# Side-chain changes in a nanobody against Raineyella thioredoxin

A tryptophan just ahead of the paired cysteines is the most distinctive residue of this site on thioredoxin from Raineyella. The binder is a 120-residue nanobody, numbered sequentially rather than by an antibody scheme. All structures and binding outcomes here are computed, not measured.

Target sequence: MENPTLDAVTDTTFAERVLAAEVPVLVDYWATWCSPCRQLDPILEELAVRYRDRVRFLRLDTDANAVTPDAQRVRGVPTVQIFVAGQEVRRFQGAKTKRELQDAVESVLA

Starting nanobody: QVQLQESGGGLVQPGGSLRLSCAASGLLSNIEAMSWYRQAPGKERELVATTESEGGRTQYADSVKGRFTISRDNAKNTVSLQMNSLKPEDTAVYYCNLERSEGDFIPFYWGQGTQVTVSS

This is the structural model for those sequences.
């Protein structure tokens, strides 16, 4: 792993990288114009490093990818989903604190 | 709660013009952007034009630059799309989109769409 920056996921890679993943996956739905999304960036980058190899952290640009947000009933940004074995187990809307996000990640690893 | 009401779609010959309108109602504080998207049969929904609030940018898809103009009437909370020099490939359902801030969350609001058909 070279850089803690979150990897992108797209409409064409979502099934492989999220739904078929063998580790829990956190998906961050964002847009460049979304100021509250920027509050999450450093938190998610820190957590991606902390949980490297245990949880996959991905980011989906909702302006560039419309199919997945519609199919996942994502109603706005920022939205975070956590998947385990292809099933959504957690969902958050809005900018959350590091404690809230870390607690959610820990809950799917226990 | 925000509601979007689209109008102005219809059938037009190639080279013709249409003007789409979208009226927003409900809780309209803190609008970030209003946009038009379209989805042709068998294709992905794509951004056509967007206009950001208060001194923000106006942007167009390359395929419509020079032919389409987005405009916004803040007093009436309406966004319009003037479509000139229409081509058969502009045939699609056109959707109005509004993005407003709700604290730390910016929900997506969509209209139900209006059909534009360009055929001879």
């Amino acid at each position: 792993m070279e850089n803690p920056t979150l990897d992108a996921v797209t409409d064409t890679t979502f099934a492989e990288r999220v739904l078929a993943a063998e580790v829990p996956v956190l998906v961050d739905y964002w847009a460049t114009w979304c100021s509250p999304c920027r509050q999450l960036d450093p938190i998610l980058e820190e957590l991606a490093v902390r949980y490297r190899d245990r949880v996959r952290f991905l980011r989906l640009d909702t302006d560039a990818n419309a199919v997945t947000p519609d199919a996942q009933r994502v109603r706005g940004v920022p939205t975070v989903q956590i998947f385990v074995a292809g099933q959504e187990v957690r969902r958050f809307q809005g900018a959350k604190t590091k404690r809230e996000l870390q607690d959610a990640v820990e809950s799917v690893l226990a | 709660q925000v509601q979007l009401q689209e109008s102005g779609g219809g059938l037009v010959q190639p080279g013709g013009s249409l003007r789409l309108s979208c009226a927003a109602s409900g809780l309209l504080s803190n609008i970030e952007a209003m946009s038009w998207y379209r989805q042709a049969p068998g294709k992905e929904r794509e951004l056509v034009a967007t206009t950001e609030s208060e001194g923000g940018r106006t942007q167009y898809a390359d395929s419509v630059k020079g032919r389409f103009t987005i405009s916004r009437d803040n007093a009436k909370n309406t966004v319009s799309l003037q479509m000139n020099s229409l081509k058969p490939e502009d045939t699609a359902v056109y959707y109005c989109n509004l993005e407003r801030s709700e604290g730390d969350f910016i929900p997506f609001y969509w209209g139900q769409g209006t059909q534009v058909t360009v055929s001879s």

In the starting model, the binder's CDR3 loop touches that tryptophan, Trp33, and runs along the target's Arg75–Val77 and Gln93–Ala95 loop and strand segments. Each round alters the current lead, initially this starting design.

## 1. p.Ile106Val and p.Phe108Glu

The variant with these CDR3 changes is predicted to underperform the current lead. Ile106 rests on the target's Trp33, Cys34 and Pro36, and Phe108 on Thr62 and Val74–Val77, but the variant finds no reliable pose. Putting a charge on a largely nonpolar patch may be costly, although the changes are not separated.

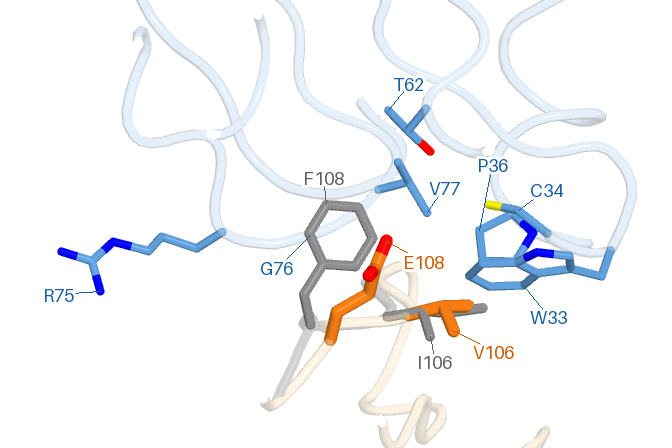
The p.Ile106Val and p.Phe108Glu variant laid onto the earlier pose near target Trp33, Pro36 and Arg75, with old side chains gray, new ones orange and target residues blue. The close-ups each come from a single predicted structure, whose polar contacts are dashed; only those that persist from model to model count as bonds in the text.

## 2. p.Asp104Glu and p.Phe105Ile

Carrying these CDR3 changes, the nanobody is expected to bind more weakly than the current lead. Asp104 shares a backbone hydrogen bond with the target's Ala95, while Phe105 covers Gly76, Val77, Gln93 and Gly94. The variant cannot be placed with confidence, and either the longer acid or the lost ring could be responsible.

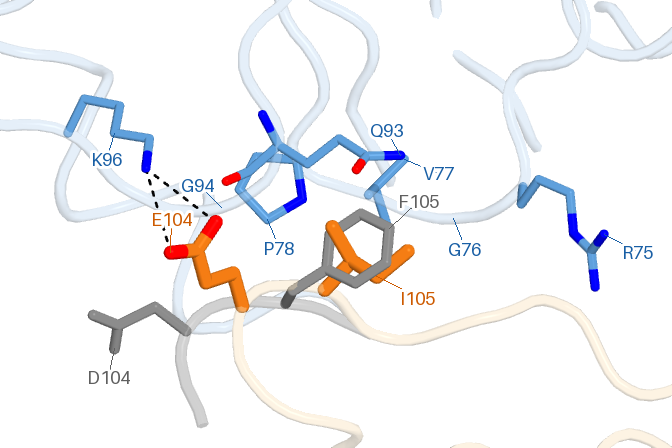
The p.Asp104Glu and p.Phe105Ile changes beside target Val77, Gln93 and Gly94.

## 3. p.Phe105His

Judged against the current lead, the predicted hold of p.Phe105His is looser. No dependable pose emerges. Histidine keeps a flat ring but is smaller and more polar, suggesting that the surface around the target's Gly76 and Gly94 prefers a larger hydrophobic face.

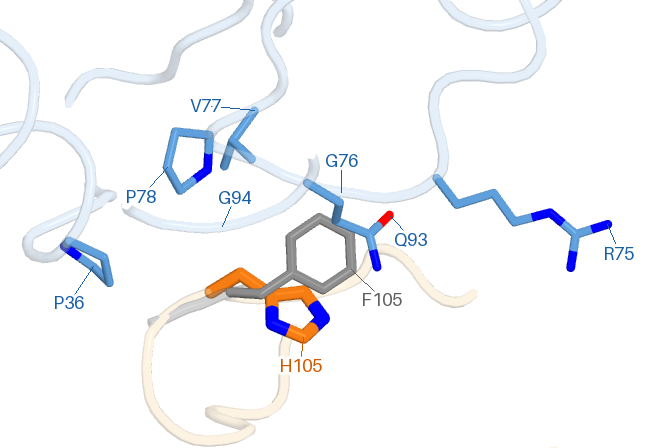
The p.Phe105His change near target Gly76, Val77 and Gly94.

## 4. p.Phe105Leu and p.Phe108Tyr

In the model, this pair of changes underperforms the current lead. Leucine removes the ring lying over the target's Gly94, and tyrosine adds a hydroxyl to the ring beside Thr62. Both are conservative, yet the binding mode becomes uncertain, and neither can be blamed alone.

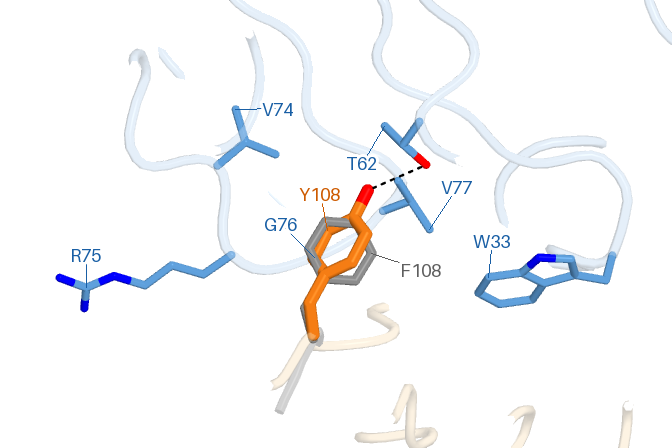
The p.Phe108Tyr change near target Thr62, Val74 and Arg75.

## 5. p.Glu52Ile

With p.Glu52Ile in CDR2, the nanobody is predicted to bind more strongly than the current lead. Glutamate makes no consistent contact, whereas isoleucine settles against the target's Trp33. A nonpolar neighbor plausibly suits the indole ring, even as the binder's Phe108 loses touch with the target's Val74. The change is carried forward.

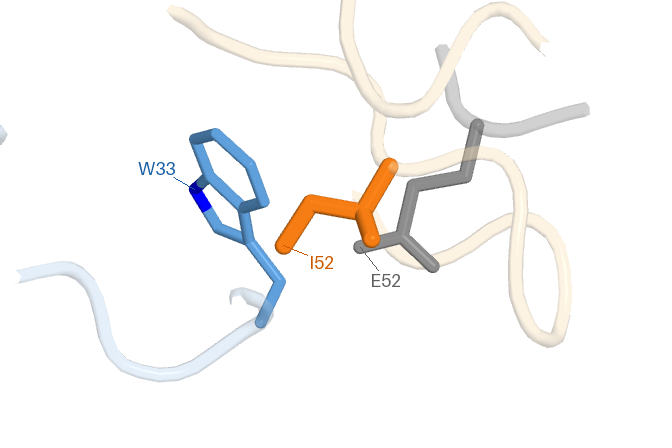
The p.Glu52Ile change beside target Trp33.

## 6. p.Asp104Phe and p.Phe108His

The modelled hold of this variant is far looser than the current lead's. Asp104 hydrogen-bonds to the backbone of the target's Ala95, and Phe108 lies on Thr62 and Arg75–Val77; their replacements yield no credible pose. Added bulk at 104, added polarity at 108, or both may explain the loss.

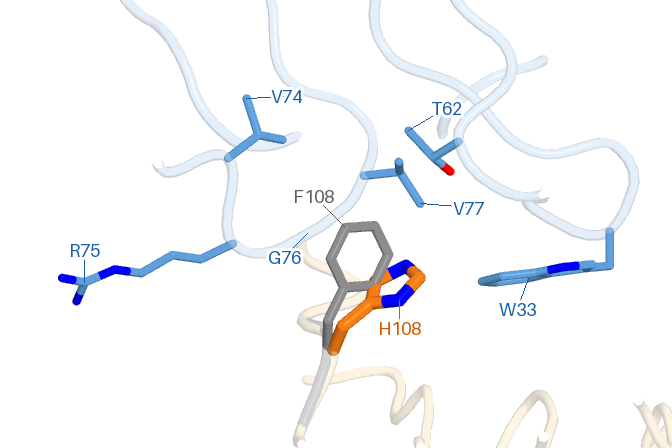
The p.Phe108His change, with the variant laid onto the earlier pose near target Thr62 and Arg75.

## 7. p.Ile106Val and p.Phe108Trp

Together, these changes are predicted to outperform the current lead. Tryptophan keeps phenylalanine's contacts and also reaches the target's Pro69 and Val74. Valine withdraws from Trp33 and Cys34 but stays on Pro36, and the backbone hydrogen bonds to Arg75 and Val77 persist. Broader coverage may help, but the gain belongs to the pair, and both are kept.

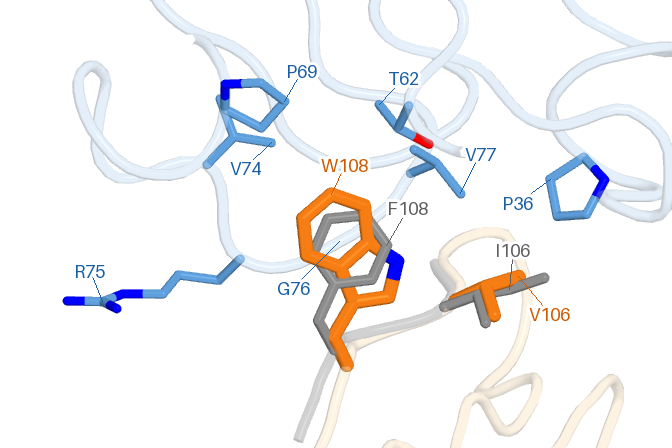
The p.Ile106Val and p.Phe108Trp changes near target Pro36, Pro69 and Val74.

## 8. p.Trp108Phe

Carrying p.Trp108Phe, the nanobody is expected to bind about as well as the current lead. The smaller ring gives up the target's Pro69 but touches Trp33, and the binder's framework Tyr37 meets the target's Ala66. Either ring apparently serves, so tryptophan alone is unlikely to explain the previous gain. Trp108 stays.

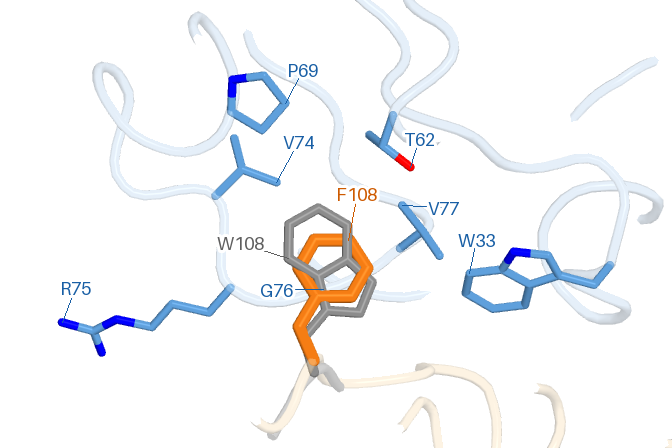
The p.Trp108Phe change near target Trp33, Thr62 and Pro69.

## 9. p.Pro107Arg and p.Trp108Met

Against the current lead, these CDR3 changes give a looser predicted hold. Arginine, like proline, only grazes the target's Arg75 and Gly76. Methionine retains the backbone bond to Arg75 but lies against just Thr62 and Gly76, leaving Pro69 and Val74 uncovered. Reduced coverage or a more flexible loop could outweigh the new framework contacts that appear.

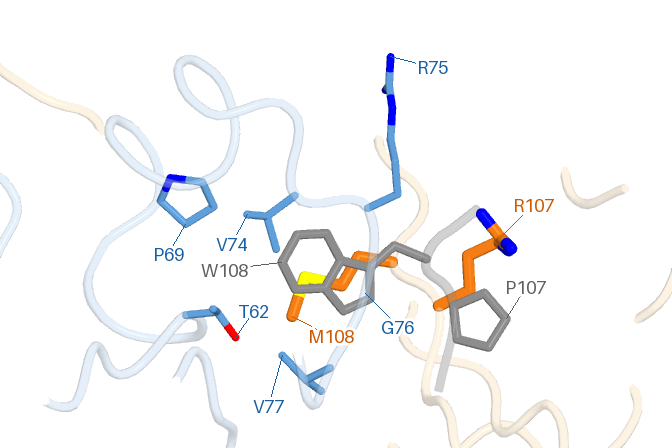
The p.Pro107Arg and p.Trp108Met changes near target Thr62, Arg75 and Gly76.

## 10. p.Thr50Asn and p.Ile52Thr

Computed binding with these CDR2 changes parallels that of the current lead. Both positions touch the target's Trp33 before and after, suggesting that small polar residues can also serve here, at least in combination. Neither change is retained.

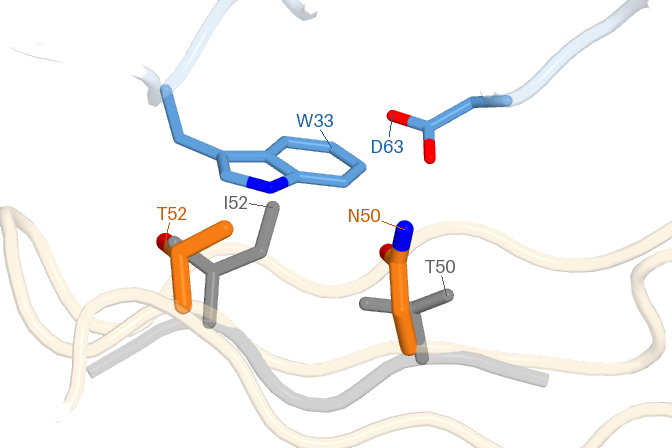
The p.Thr50Asn and p.Ile52Thr changes near target Trp33 and Asp63.

## 11. p.Glu99Lys

With p.Glu99Lys in CDR3, the nanobody is predicted to bind far more strongly than the current lead. Glutamate hydrogen-bonds to the target's Trp33 but sits near the like-charged Asp63. Lysine forgoes that bond while still lying against the indole, and the binder's Asp104 regains a hydrogen bond to the target's Ala95. Reversing the charge near Asp63 probably helps, although no salt bridge appears. This variant becomes the current lead.

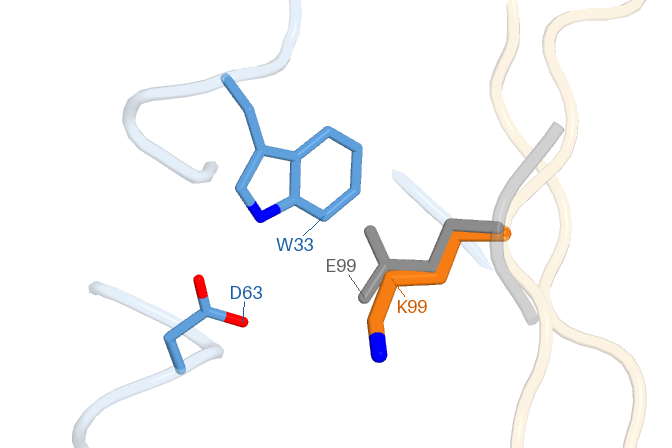
The p.Glu99Lys change near target Trp33 and Asp63.

## 12. p.Glu32Ile

The modelled hold of p.Glu32Ile, in CDR1, is looser than the current lead's. Both residues touch the target's Trp33, but the binder's Ile52 now loses that ring, while its Leu47 and Asp104 lose the target's Asp63 and Gly94. The branched side chain may shift the binder, so extra hydrophobicity near Trp33 is not automatically useful.

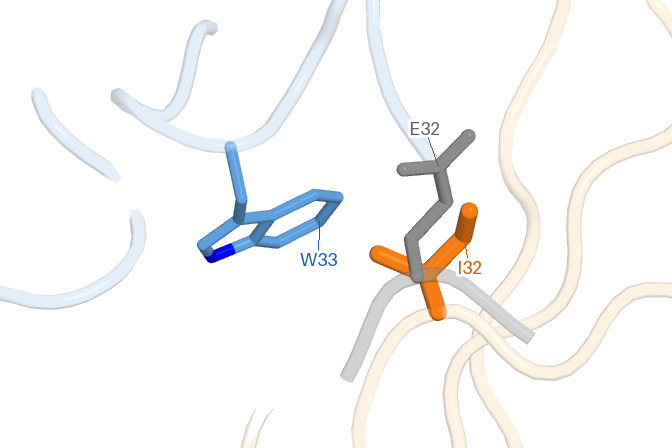
The p.Glu32Ile change beside target Trp33.

## 13. p.Val106Ile

Predicted binding of p.Val106Ile matches that of the current lead. Valine by now touches the target's Trp33 as well as Pro36; isoleucine adds Cys34 and keeps the backbone bond to Val77. Either branched residue seems sufficient, and Val106 remains.

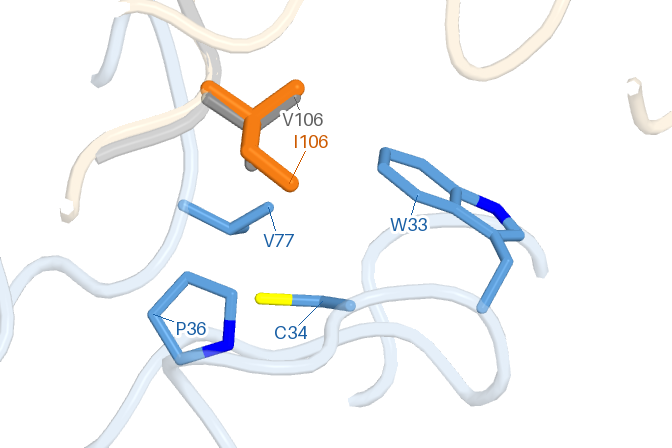
The p.Val106Ile change near target Trp33, Cys34 and Pro36.

## 14. p.Trp108Lys

Carrying p.Trp108Lys, the nanobody is expected to bind far more weakly than the current lead. Lysine forms a salt bridge with the target's Asp70 and stays on Arg75, but abandons Thr62, Pro69, Val74 and Gly76. The ion pair appears a poor substitute for a broad nonpolar ring.

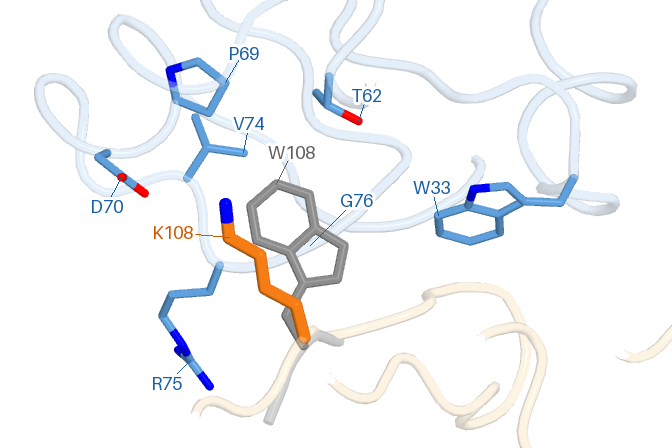
The p.Trp108Lys change near target Pro69, Asp70 and Arg75.

## 15. p.Pro107Tyr

Judged against the current lead, p.Pro107Tyr has a far looser predicted hold. Tyrosine, like proline, merely brushes the target, yet the backbone-to-backbone bond between the binder's Asp104 and the target's Ala95 disappears. Proline may matter by shaping CDR3 so that its neighbors align.

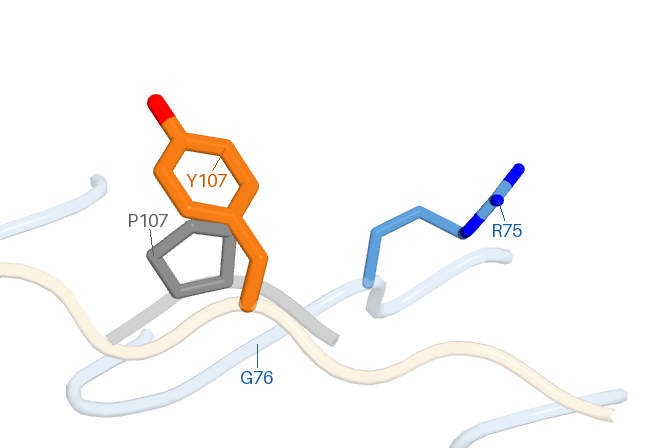
The p.Pro107Tyr change near target Arg75 and Gly76.

## 16. p.Gly103Leu

In the model, p.Gly103Leu in CDR3 underperforms the current lead. Both residues only skim the target's Pro36, and the contacts offer no clear explanation. Glycine may permit a backbone turn that leucine resists.

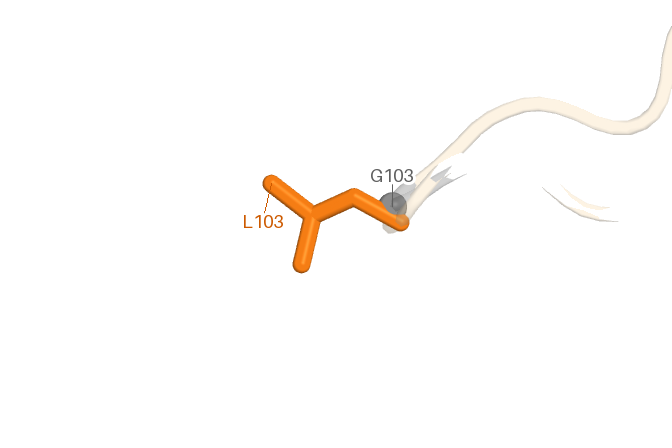
The p.Gly103Leu change, with no target residue close enough to be drawn.

## 17. p.Phe105Gln

With p.Phe105Gln, the nanobody is predicted to bind more weakly than the current lead. Phenylalanine presses on the target's Gly76–Pro78, Gln93 and Gly94, whereas glutamine makes only glancing contact. As with histidine, a smaller, polar side chain seems to cover this surface poorly.

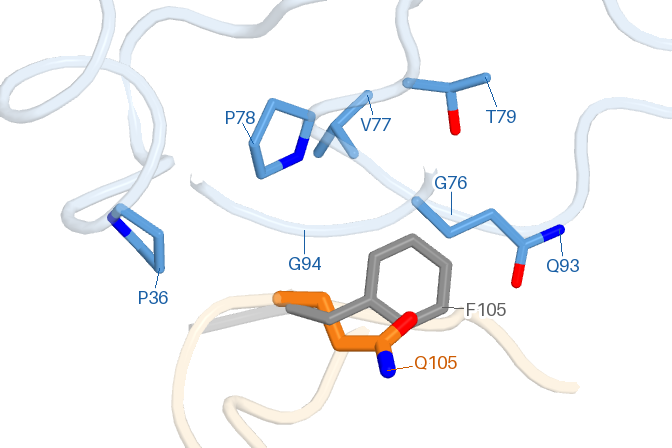
The p.Phe105Gln change near target Val77, Pro78, Gln93 and Gly94.

## What the target asks of a binder

The best design overall comes from round 11 and carries p.Glu52Ile, p.Glu99Lys, p.Ile106Val and p.Phe108Trp. It is predicted to bind far better than the starting nanobody, with a confidently modelled interface.

Final nanobody: QVQLQESGGGLVQPGGSLRLSCAASGLLSNIEAMSWYRQAPGKERELVATTISEGGRTQYADSVKGRFTISRDNAKNTVSLQMNSLKPEDTAVYYCNLKRSEGDFVPWYWGQGTQVTVSS

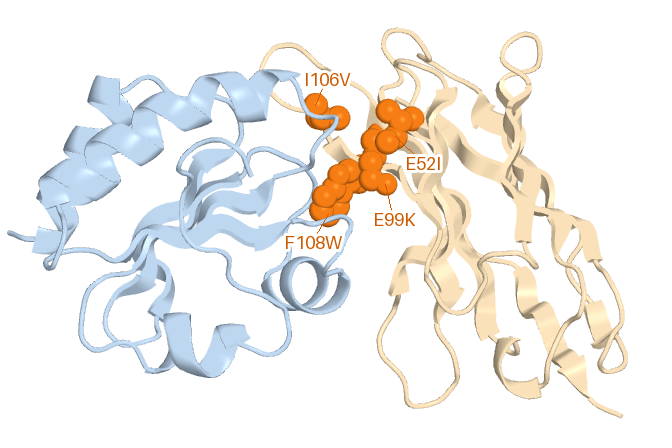
The final complex, with the target pale blue, the binder pale orange and side chains that differ from the start as orange spheres.

The predictions favor a CDR3 whose positions 104, 106 and 108 make backbone hydrogen bonds to the target's Ala95, Val77 and Arg75. Along this loop they favor phenylalanine at 105, valine or isoleucine at 106, and tryptophan or phenylalanine at 108. Gly103 and Pro107 appear worth keeping despite scant contact, as does Asp104, though it is never changed alone.

Around the target's Trp33, the models prefer lysine at binder position 99, an uncharged residue such as isoleucine at 52, and glutamate over isoleucine at 32. They disfavor an acid at 99 near the target's Asp63, polar replacements for Phe105, and trading the ring at 108 for a charge, even one that forms a salt bridge.